Client: My target is a GAF domain-containing protein from Verrucomicrobiota. Its sequence is: MSMMKTTTCKDLQAIGAFVLAGGCTKSRIKQVAEMIRAARNYRWVGIYKIAKKEFAIVSETGDEPPAYPRFPITQGLCGAVLETGKPIIVGDVHKDPRYLPTFHTTRSEIIVPMTNNHKHIVGMLDAESDKLNAFGDEDRQFLERAAGLIAHCLV

My starting minibinder is: MLKELVKSFLKGVFAGKTFPSEEKYIEFSDRVMKALETEEDIEVARKALTMVHVMEIMLEDYDASKRVKRRVAEAKELVKRALDRIERKLRQ

Computed backbone of the complex, before any changes:
């Protein structure tokens, strides 16, 4: 078991407390996405829900929407995560044929599934960077725990 | 009531002068499990799950004993079962 840095655990505690203190409004889910982004200084964080047979953006950080705010559950790296149930880390999105572009400047990406209390994947937590190989196991651990704190808001 | 318990947890964790002891984690876990015997509000039960997840995160920051980790895990499983029970009732 890899040990997370103390500051990362404090950020997760803050996210959890924020979620616990209020409801599941769109504005609060957006604030959670921003807290996740800020905690590790990610370039962009997006939260997608699964609605029928599509991924649909619920919340994202930044000023610009992703290129595909809705897309089939069979497509993209999100589709690949849904198929296996396991996170995907991509060091260079331009070399991965599964990649469905979010922004032209994106170079690397990590996606973790958001799972409800019935072990069903209800959404995807997506972090992206304009740098190659920006994500590793510490990011996976942080994002998986953050996903667990907010997943109940997507049902 | 779970609602009052959640408020007490937040006050104790984020406003307190000392970090909760292992006995406090066991106390909160036991109180969650007891309250869930009669809880029928799905939103309150969902907050209980979040509270247990926060406790799990806090315990990783600390070299917590197997005893406290086990009790928190037991509370988590009971919360999950209670949520399933409440959700099934709502679908009927």
């Amino acid at each position: 078991m890899s040990m997370m840095k103390t500051t990362t655990c404090k950020d997760l505690q803050a996210i959890g407390a924020f979620v616990l203190a209020g409801g599941c409004t769109k504005s609060r889910i957006k604030q959670v996405a921003e807290m996740i982004r800020a905690a590790r200084n990610y370039r962009w964080v997006g939260i997608y829900k699964i609605a029928k047979k599509e991924f649909a953006i619920v919340s994202e950080t930044g000023d610009e929407p992703p290129a595909y705010p809705r897309f089939p559950i069979t497509q993209g790296l999100c589709g690949a995560v849904l198929e296996t149930g396991k996170p995907i880390i991509v060091g260079d999105v331009h070399k991965d044929p599964r990649y469905l572009p979010t922004f032209h400047t994106t170079r690397s990406e990590i996606i973790v599934p958001m799972t409800n209390n019935h072990k069903h994947i209800v959404g995807m937590l997506d972090a992206e960077s304009d740098k190659l190989n920006a994500f590793g196991d510490e990011d996976r651990q942080f994002l998986e725990r953050a996903a667990g704190l907010i997943a109940h808001c997507l049902v | 009531m779970l609602k009052e318990l959640v408020k007490s947890f937040l006050k104790g964790v984020f406003a307190g002068k000392t970090f909760p002891s292992e006995e406090k984690y066991i106390e909160f876990s036991d109180r969650v499990m007891k309250a869930l015997e009669t809880e029928e509000d799905i939103e309150v039960a969902r907050k209980a799950l979040t509270m247990v997840h926060v406790m799990e995160i806090m315990l990783e920051d600390y070299d917590a004993s197997k005893r406290v980790k086990r009790r928190v895990a037991e509370a988590k499983e009971l919360v999950k079962r209670a949520l399933d029970r409440i959700e099934r009732k709502l679908r009927q």

Where does it sit?

Consultant: On a mostly helical surface that includes target L12, Q13, A17, L20, R145 and L149. Binder helix 3 supplies much of the contact, helix 1 helps cover target L20, and helix 4 reaches the target loop bearing N117 and H118. All structures and binding outcomes here are predictions, with no measurements behind them. Each variant is compared with the template, meaning the best design so far.

Client: Binder H53, in helix 3, only grazes target G148 and L149. Is it correct that H53L outperforms the start?

Consultant: Correct; it is predicted to bind far better. Leucine settles against target L149, probably giving that nonpolar side chain a better partner than histidine. Binder R46 also gains contact with target H152, and binder D61 hydrogen-bonds to target T6. This variant becomes the template.

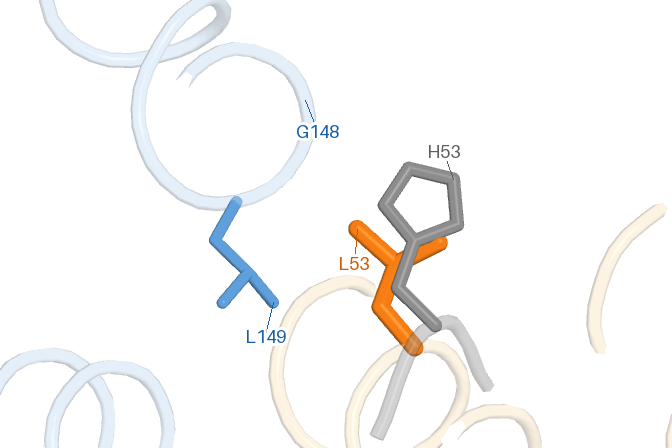
H53L beside target G148 and L149, with the old side chain gray, the new one orange and target residues blue. Dashes in these pictures mark polar contacts in a single prediction; a bond that most other predictions lack is treated as absent in the text.

Client: Binder T50, a turn away, touches target G16, V19 and L20. Assess whether T50V damages binding.

Consultant: It doesn't; predicted binding improves. Valine still meets target V19 and L20, and replacing a hydroxyl with a methyl likely suits these greasy neighbours. The mutation is carried forward.

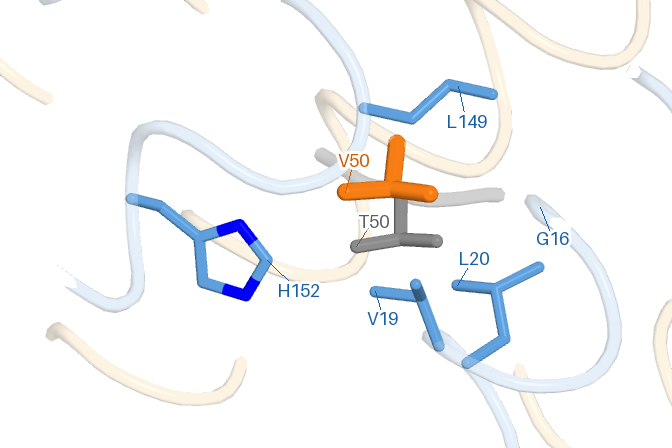
T50V among target G16, V19, L20, L149 and H152.

Client: Binder L53 rests on target L149, while binder E60, further along helix 3, forms a salt bridge with target R145 and a hydrogen bond with target S2. Is the L53R, E60R variant a stronger binder?

Consultant: No, it is modelled as weaker, so the template stands. Binder R53 hydrogen-bonds to the backbone of target G148 instead of covering L149, and binder R60 lies close to target R145. Lost nonpolar packing and charge repulsion could both contribute.

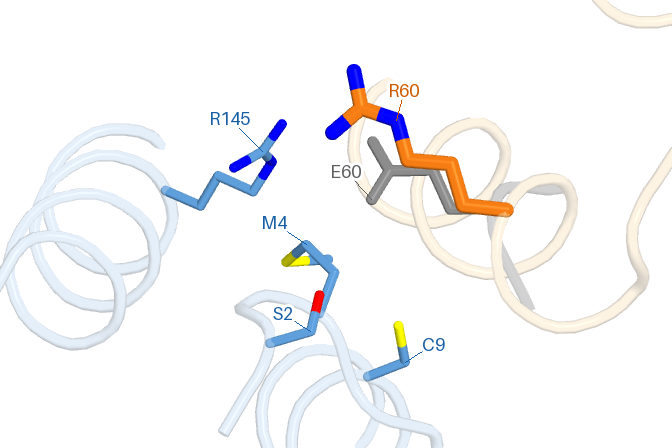
E60R with target S2, M4, C9 and R145.

Client: Binder I57, in helix 3, nestles against target C9, L12 and L149. Tell me if I57S compromises binding.

Consultant: Yes, predicted binding is compromised. Serine hydrogen-bonds to target Q13 and the backbone of target C9, but that apparently cannot repay the loss of a larger hydrophobic side chain.

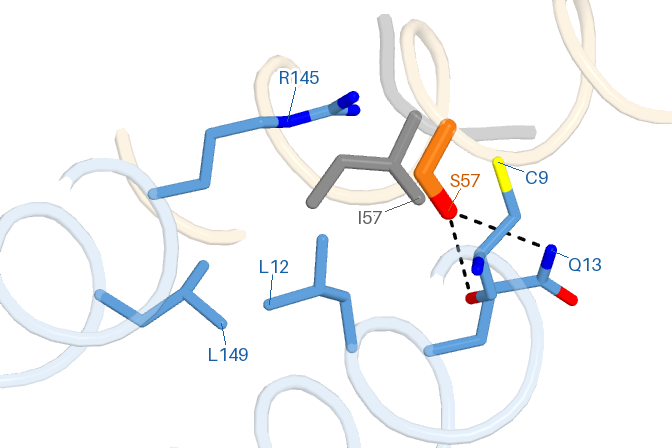
I57S among target C9, L12, Q13, R145 and L149.

Client: Binder M51, also in helix 3, lies against target L20. Should I prioritize M51W?

Consultant: No, deprioritize it; computed binding falls. Tryptophan hardly reaches target L20, while binder F9 loses that same residue and binder L10 loses target A21. The bulky ring probably disturbs the surrounding packing.

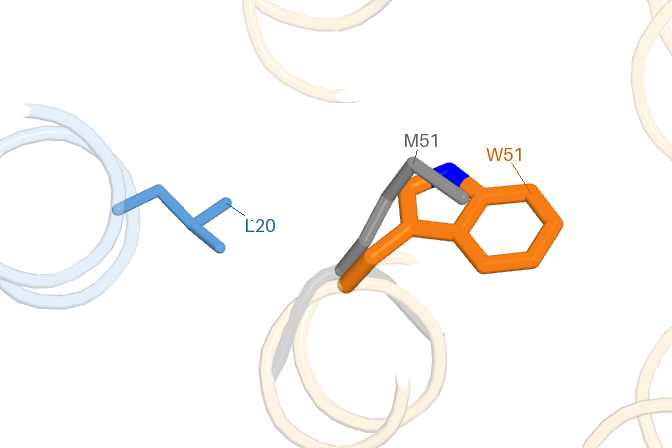
M51W next to target L20.

Client: At that same contact with target L20, tell me plainly whether M51D helps or harms.

Consultant: It harms predicted binding greatly. No reliable bound arrangement emerges, so there are no new contacts to describe. A short, charged side chain is presumably costly to bury against leucine.

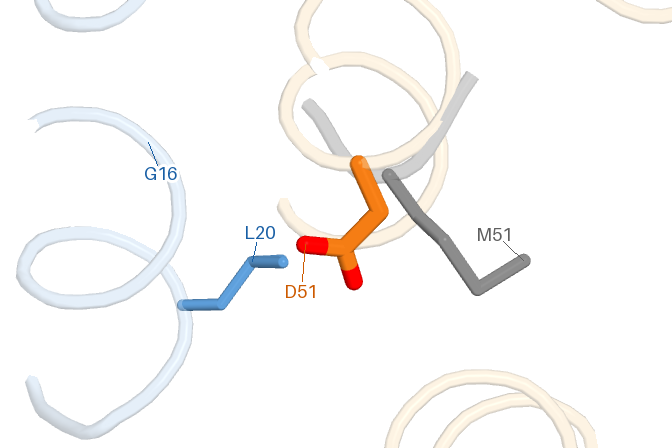
M51D overlaid on the template's pose, with target G16 and L20.

Client: Binder E56, in helix 3, only brushes target R145. Is it correct that E56V outperforms the template?

Consultant: Incorrect; it is expected to underperform. Valine makes no lasting contact with the target. Glutamate may offer a longer-range attraction to target R145, though direct contacts explain little here.

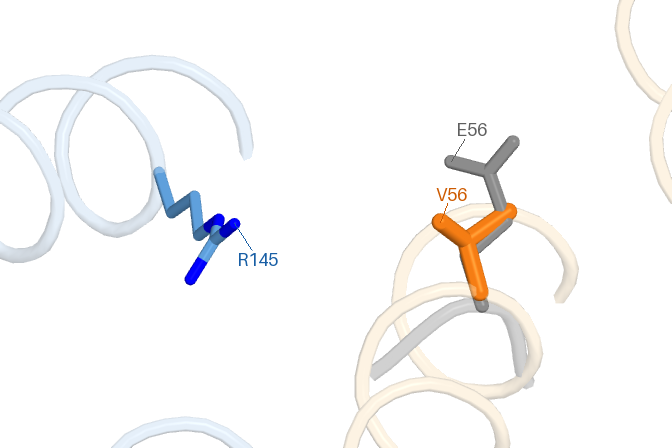
E56V near target R145.

Client: Back to binder E60, the partner of target S2 and R145. Assess whether E60R alone damages binding.

Consultant: It does; predicted binding suffers. The salt bridge and hydrogen bond disappear, and arginine lies against target R145, where like charges probably repel. This mutation is therefore unfavourable even without L53R.

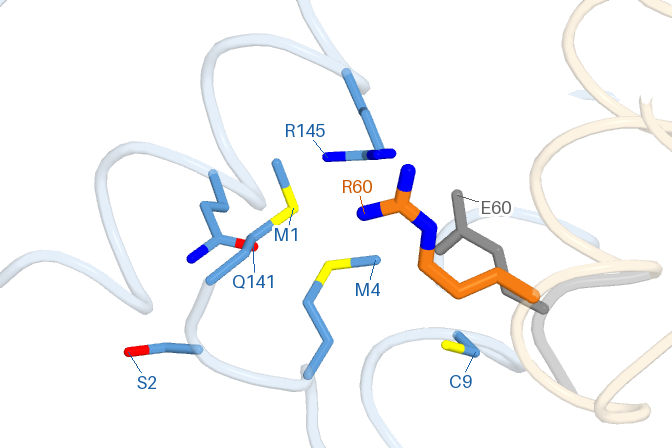
E60R with target M1, S2, M4, C9, Q141 and R145.

Client: Binder M51 touches target L20, and binder E87, in helix 4, hydrogen-bonds to target H118. Is the M51W, E87S variant stronger?

Consultant: No, it is predicted to be far weaker. Tryptophan brings the same packing losses as before, and serine barely reaches target H118. The drop exceeds that of M51W alone, suggesting that the hydrogen bond to the loop matters.

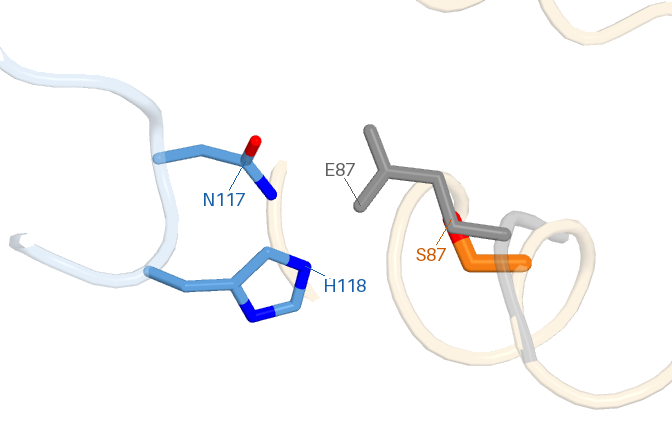
E87S beside target N117 and H118.

Client: Binder M58, in helix 3, leans on target Q13. Tell me if M58S compromises binding.

Consultant: No, modelled binding is about the same, and the template stays. Serine hydrogen-bonds to target Q13, perhaps making up for the packing that methionine provides.

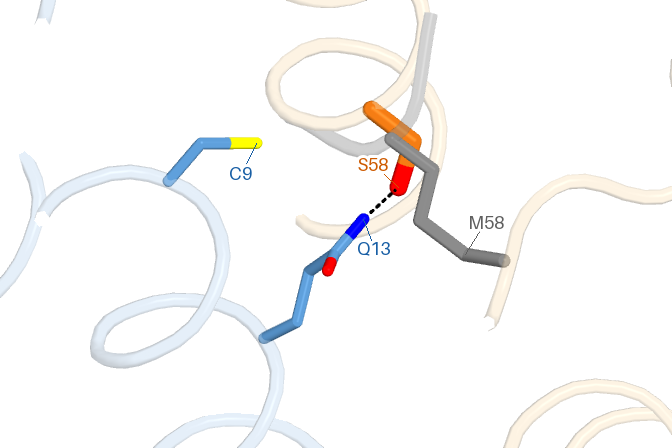
M58S with target C9 and Q13.

Client: Binder K47, in helix 3, hydrogen-bonds to the backbone of target L20 and G22, and binder D84, in helix 4, touches target H118. Should I prioritize K47L with D84E?

Consultant: No particular reason; predicted binding is essentially unchanged, so neither is kept. Leucine rests on target L20, glutamate still meets target H118, and binder R46 picks up target V155. New packing may offset the lost hydrogen bonds.

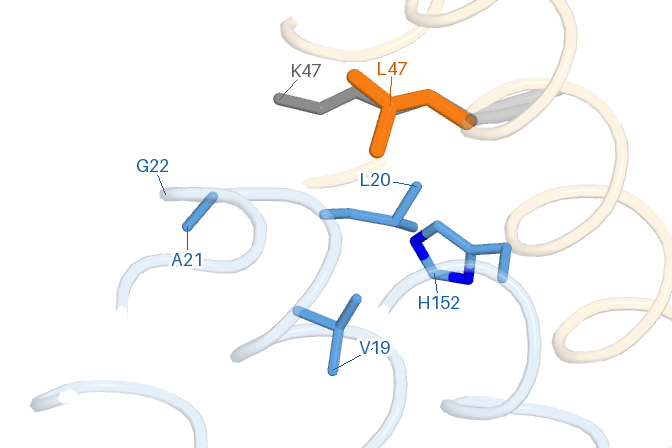
K47L among target V19, L20, A21, G22 and H152.

Client: Returning to binder E56 and its faint contact with target R145, does E56F help or harm?

Consultant: It harms computed binding severely. Phenylalanine finds no stable partner on the target, and the binder shifts. Despite some new contacts, binder F9 and L10 lose their hold on target L20, A17 and A21, which may explain the size of the drop.

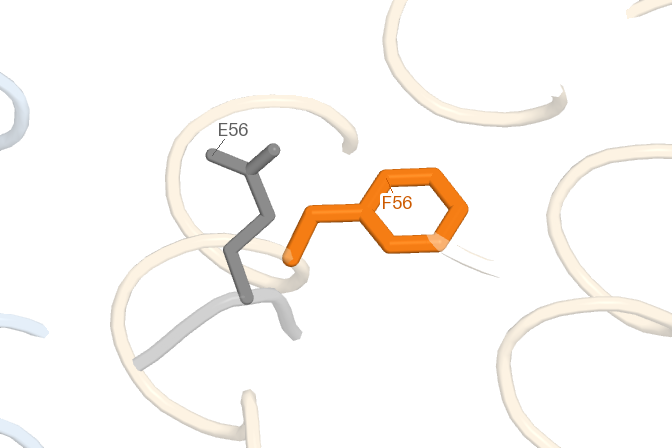
E56F with the template overlaid on the new pose, and no target residue close enough to draw.

Client: Binder E60 pairs with target S2 and R145. Its neighbour D61 hydrogen-bonds to target T6, touches target C9 and forms a salt bridge with target K10. Is it correct that E60S with D61E outperforms the template?

Consultant: Incorrect; predicted performance is on par, and the template holds. Serine only skims target M1, M3, M4 and C9, while binder E61 keeps just target C9. Both salt bridges vanish, so they seem dispensable in this combination.

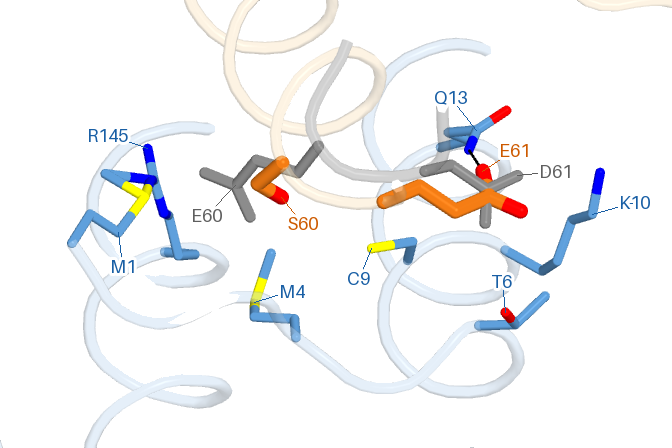
D61E and E60S with target M1, M4, T6, C9, K10, Q13 and R145.

Client: Take binder M58 again, resting on target Q13. Assess whether M58Q damages binding.

Consultant: It doesn't; binding is expected to improve. Glutamine both lies against target Q13 and hydrogen-bonds to it, plausibly combining what methionine and serine offer separately. This variant becomes the template.

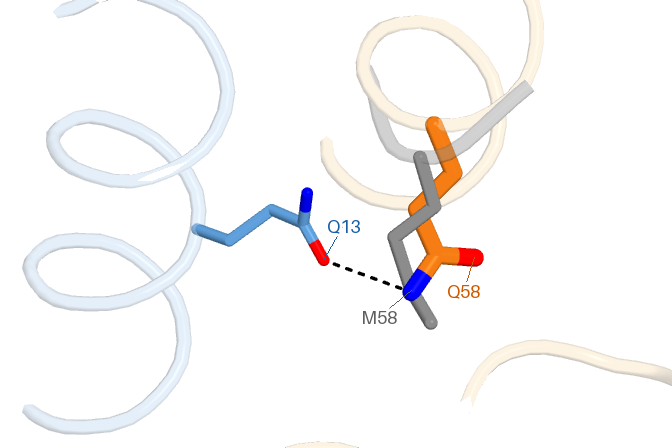
M58Q beside target Q13.

Client: Binder L78, in helix 4, has no consistent contact with the target. Is the L78A variant stronger?

Consultant: No, it is predicted to bind about as well, and is not adopted. Alanine also stays clear of the target, which probably explains the indifference.

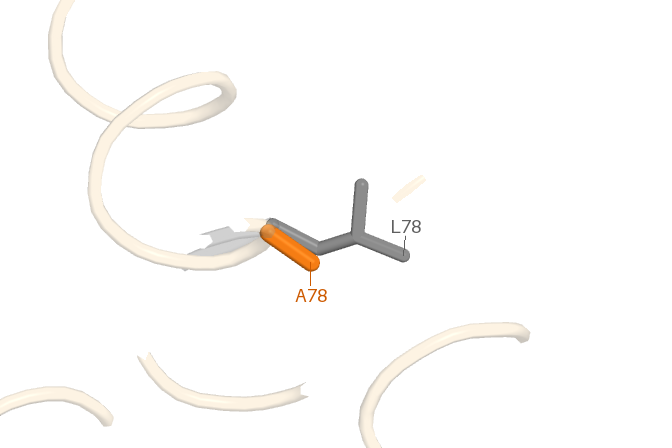
L78A, with no target residue near enough to show.

Client: Tell me if E56Q compromises binding, given that binder E56 scarcely meets target R145.

Consultant: Yes, modelled binding weakens. Glutamine holds no steady contact. It resembles glutamate in size but is neutral, as are valine and phenylalanine, so the negative charge is likely what counts here.

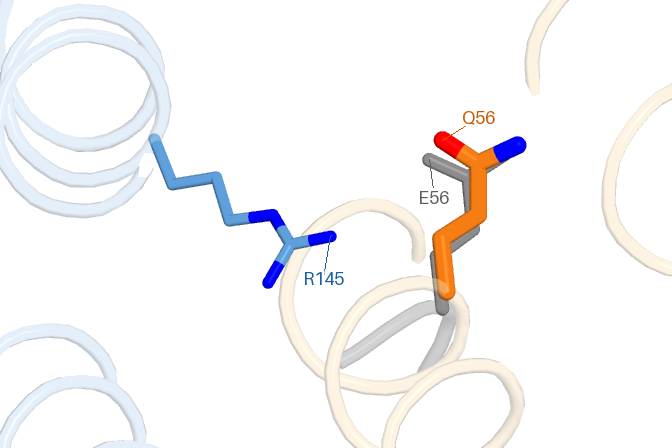
E56Q near target R145.

Client: Binder F14, in helix 1, covers target A17 and A21, and binder E60 has its salt bridge to target R145. Should I prioritize F14E with E60S?

Consultant: Yes, prioritize it; predicted binding rises, and both mutations are kept. Binder E14 only grazes target A17, binder S60 hydrogen-bonds to target R145, and binder V13 gains contact with target Q13. Neither mutation can take the credit alone, and the contacts do not clearly explain the gain.

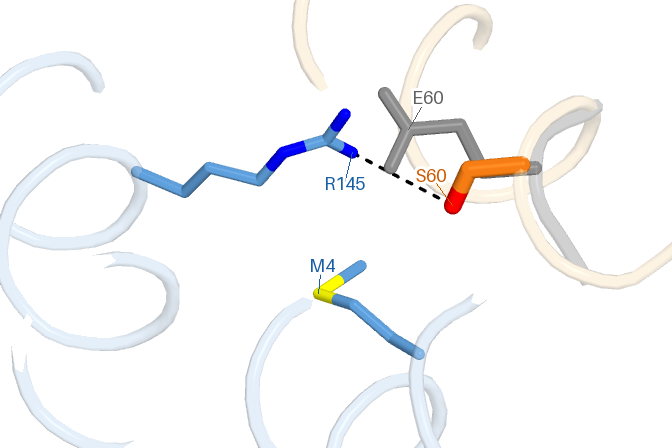
E60S with target M4 and R145.

Client: Which design is best overall?

Consultant: The one carrying F14E, T50V, H53L, M58Q and E60S. It is predicted to bind far better than the start, with a confidently modelled interface. Its sequence is: MLKELVKSFLKGVEAGKTFPSEEKYIEFSDRVMKALETEEDIEVARKALVMVLVMEIQLSDYDASKRVKRRVAEAKELVKRALDRIERKLRQ

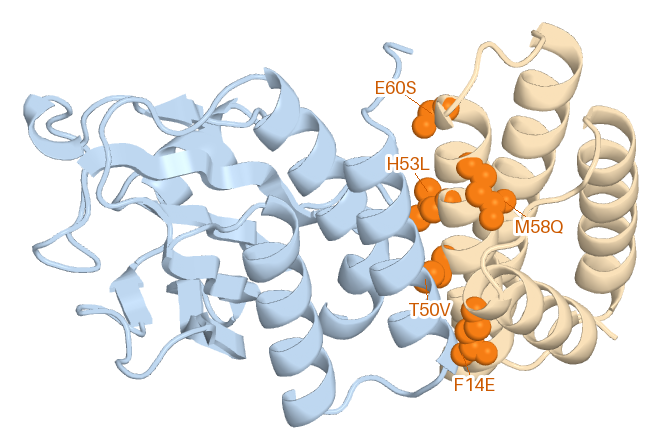
The final complex, with the target pale blue, the binder pale orange and side chains that differ from the start as orange spheres.

Client: What does this target want from a binder?

Consultant: The predictions favour a nonpolar core along binder helix 3: valine at 50 against target V19 and L20, methionine at 51 against target L20, leucine at 53 against target L149, and isoleucine at 57 against target C9, L12 and L149. Binder F9 and L10 complete the cover of target L20 from helix 1.

Around that core, they favour polar partners: glutamine at binder position 58 for target Q13, glutamate at 56 near target R145, and probably glutamate at 87 for target H118. Binder position 60 accepts glutamate or, in the pairings seen, serine.

They disfavour tryptophan or aspartate at binder position 51, serine at 57, removing the charge at 56, and arginine at 60 facing target R145. New hydrogen bonds appear most useful where they add to packing, and are no dependable substitute for it.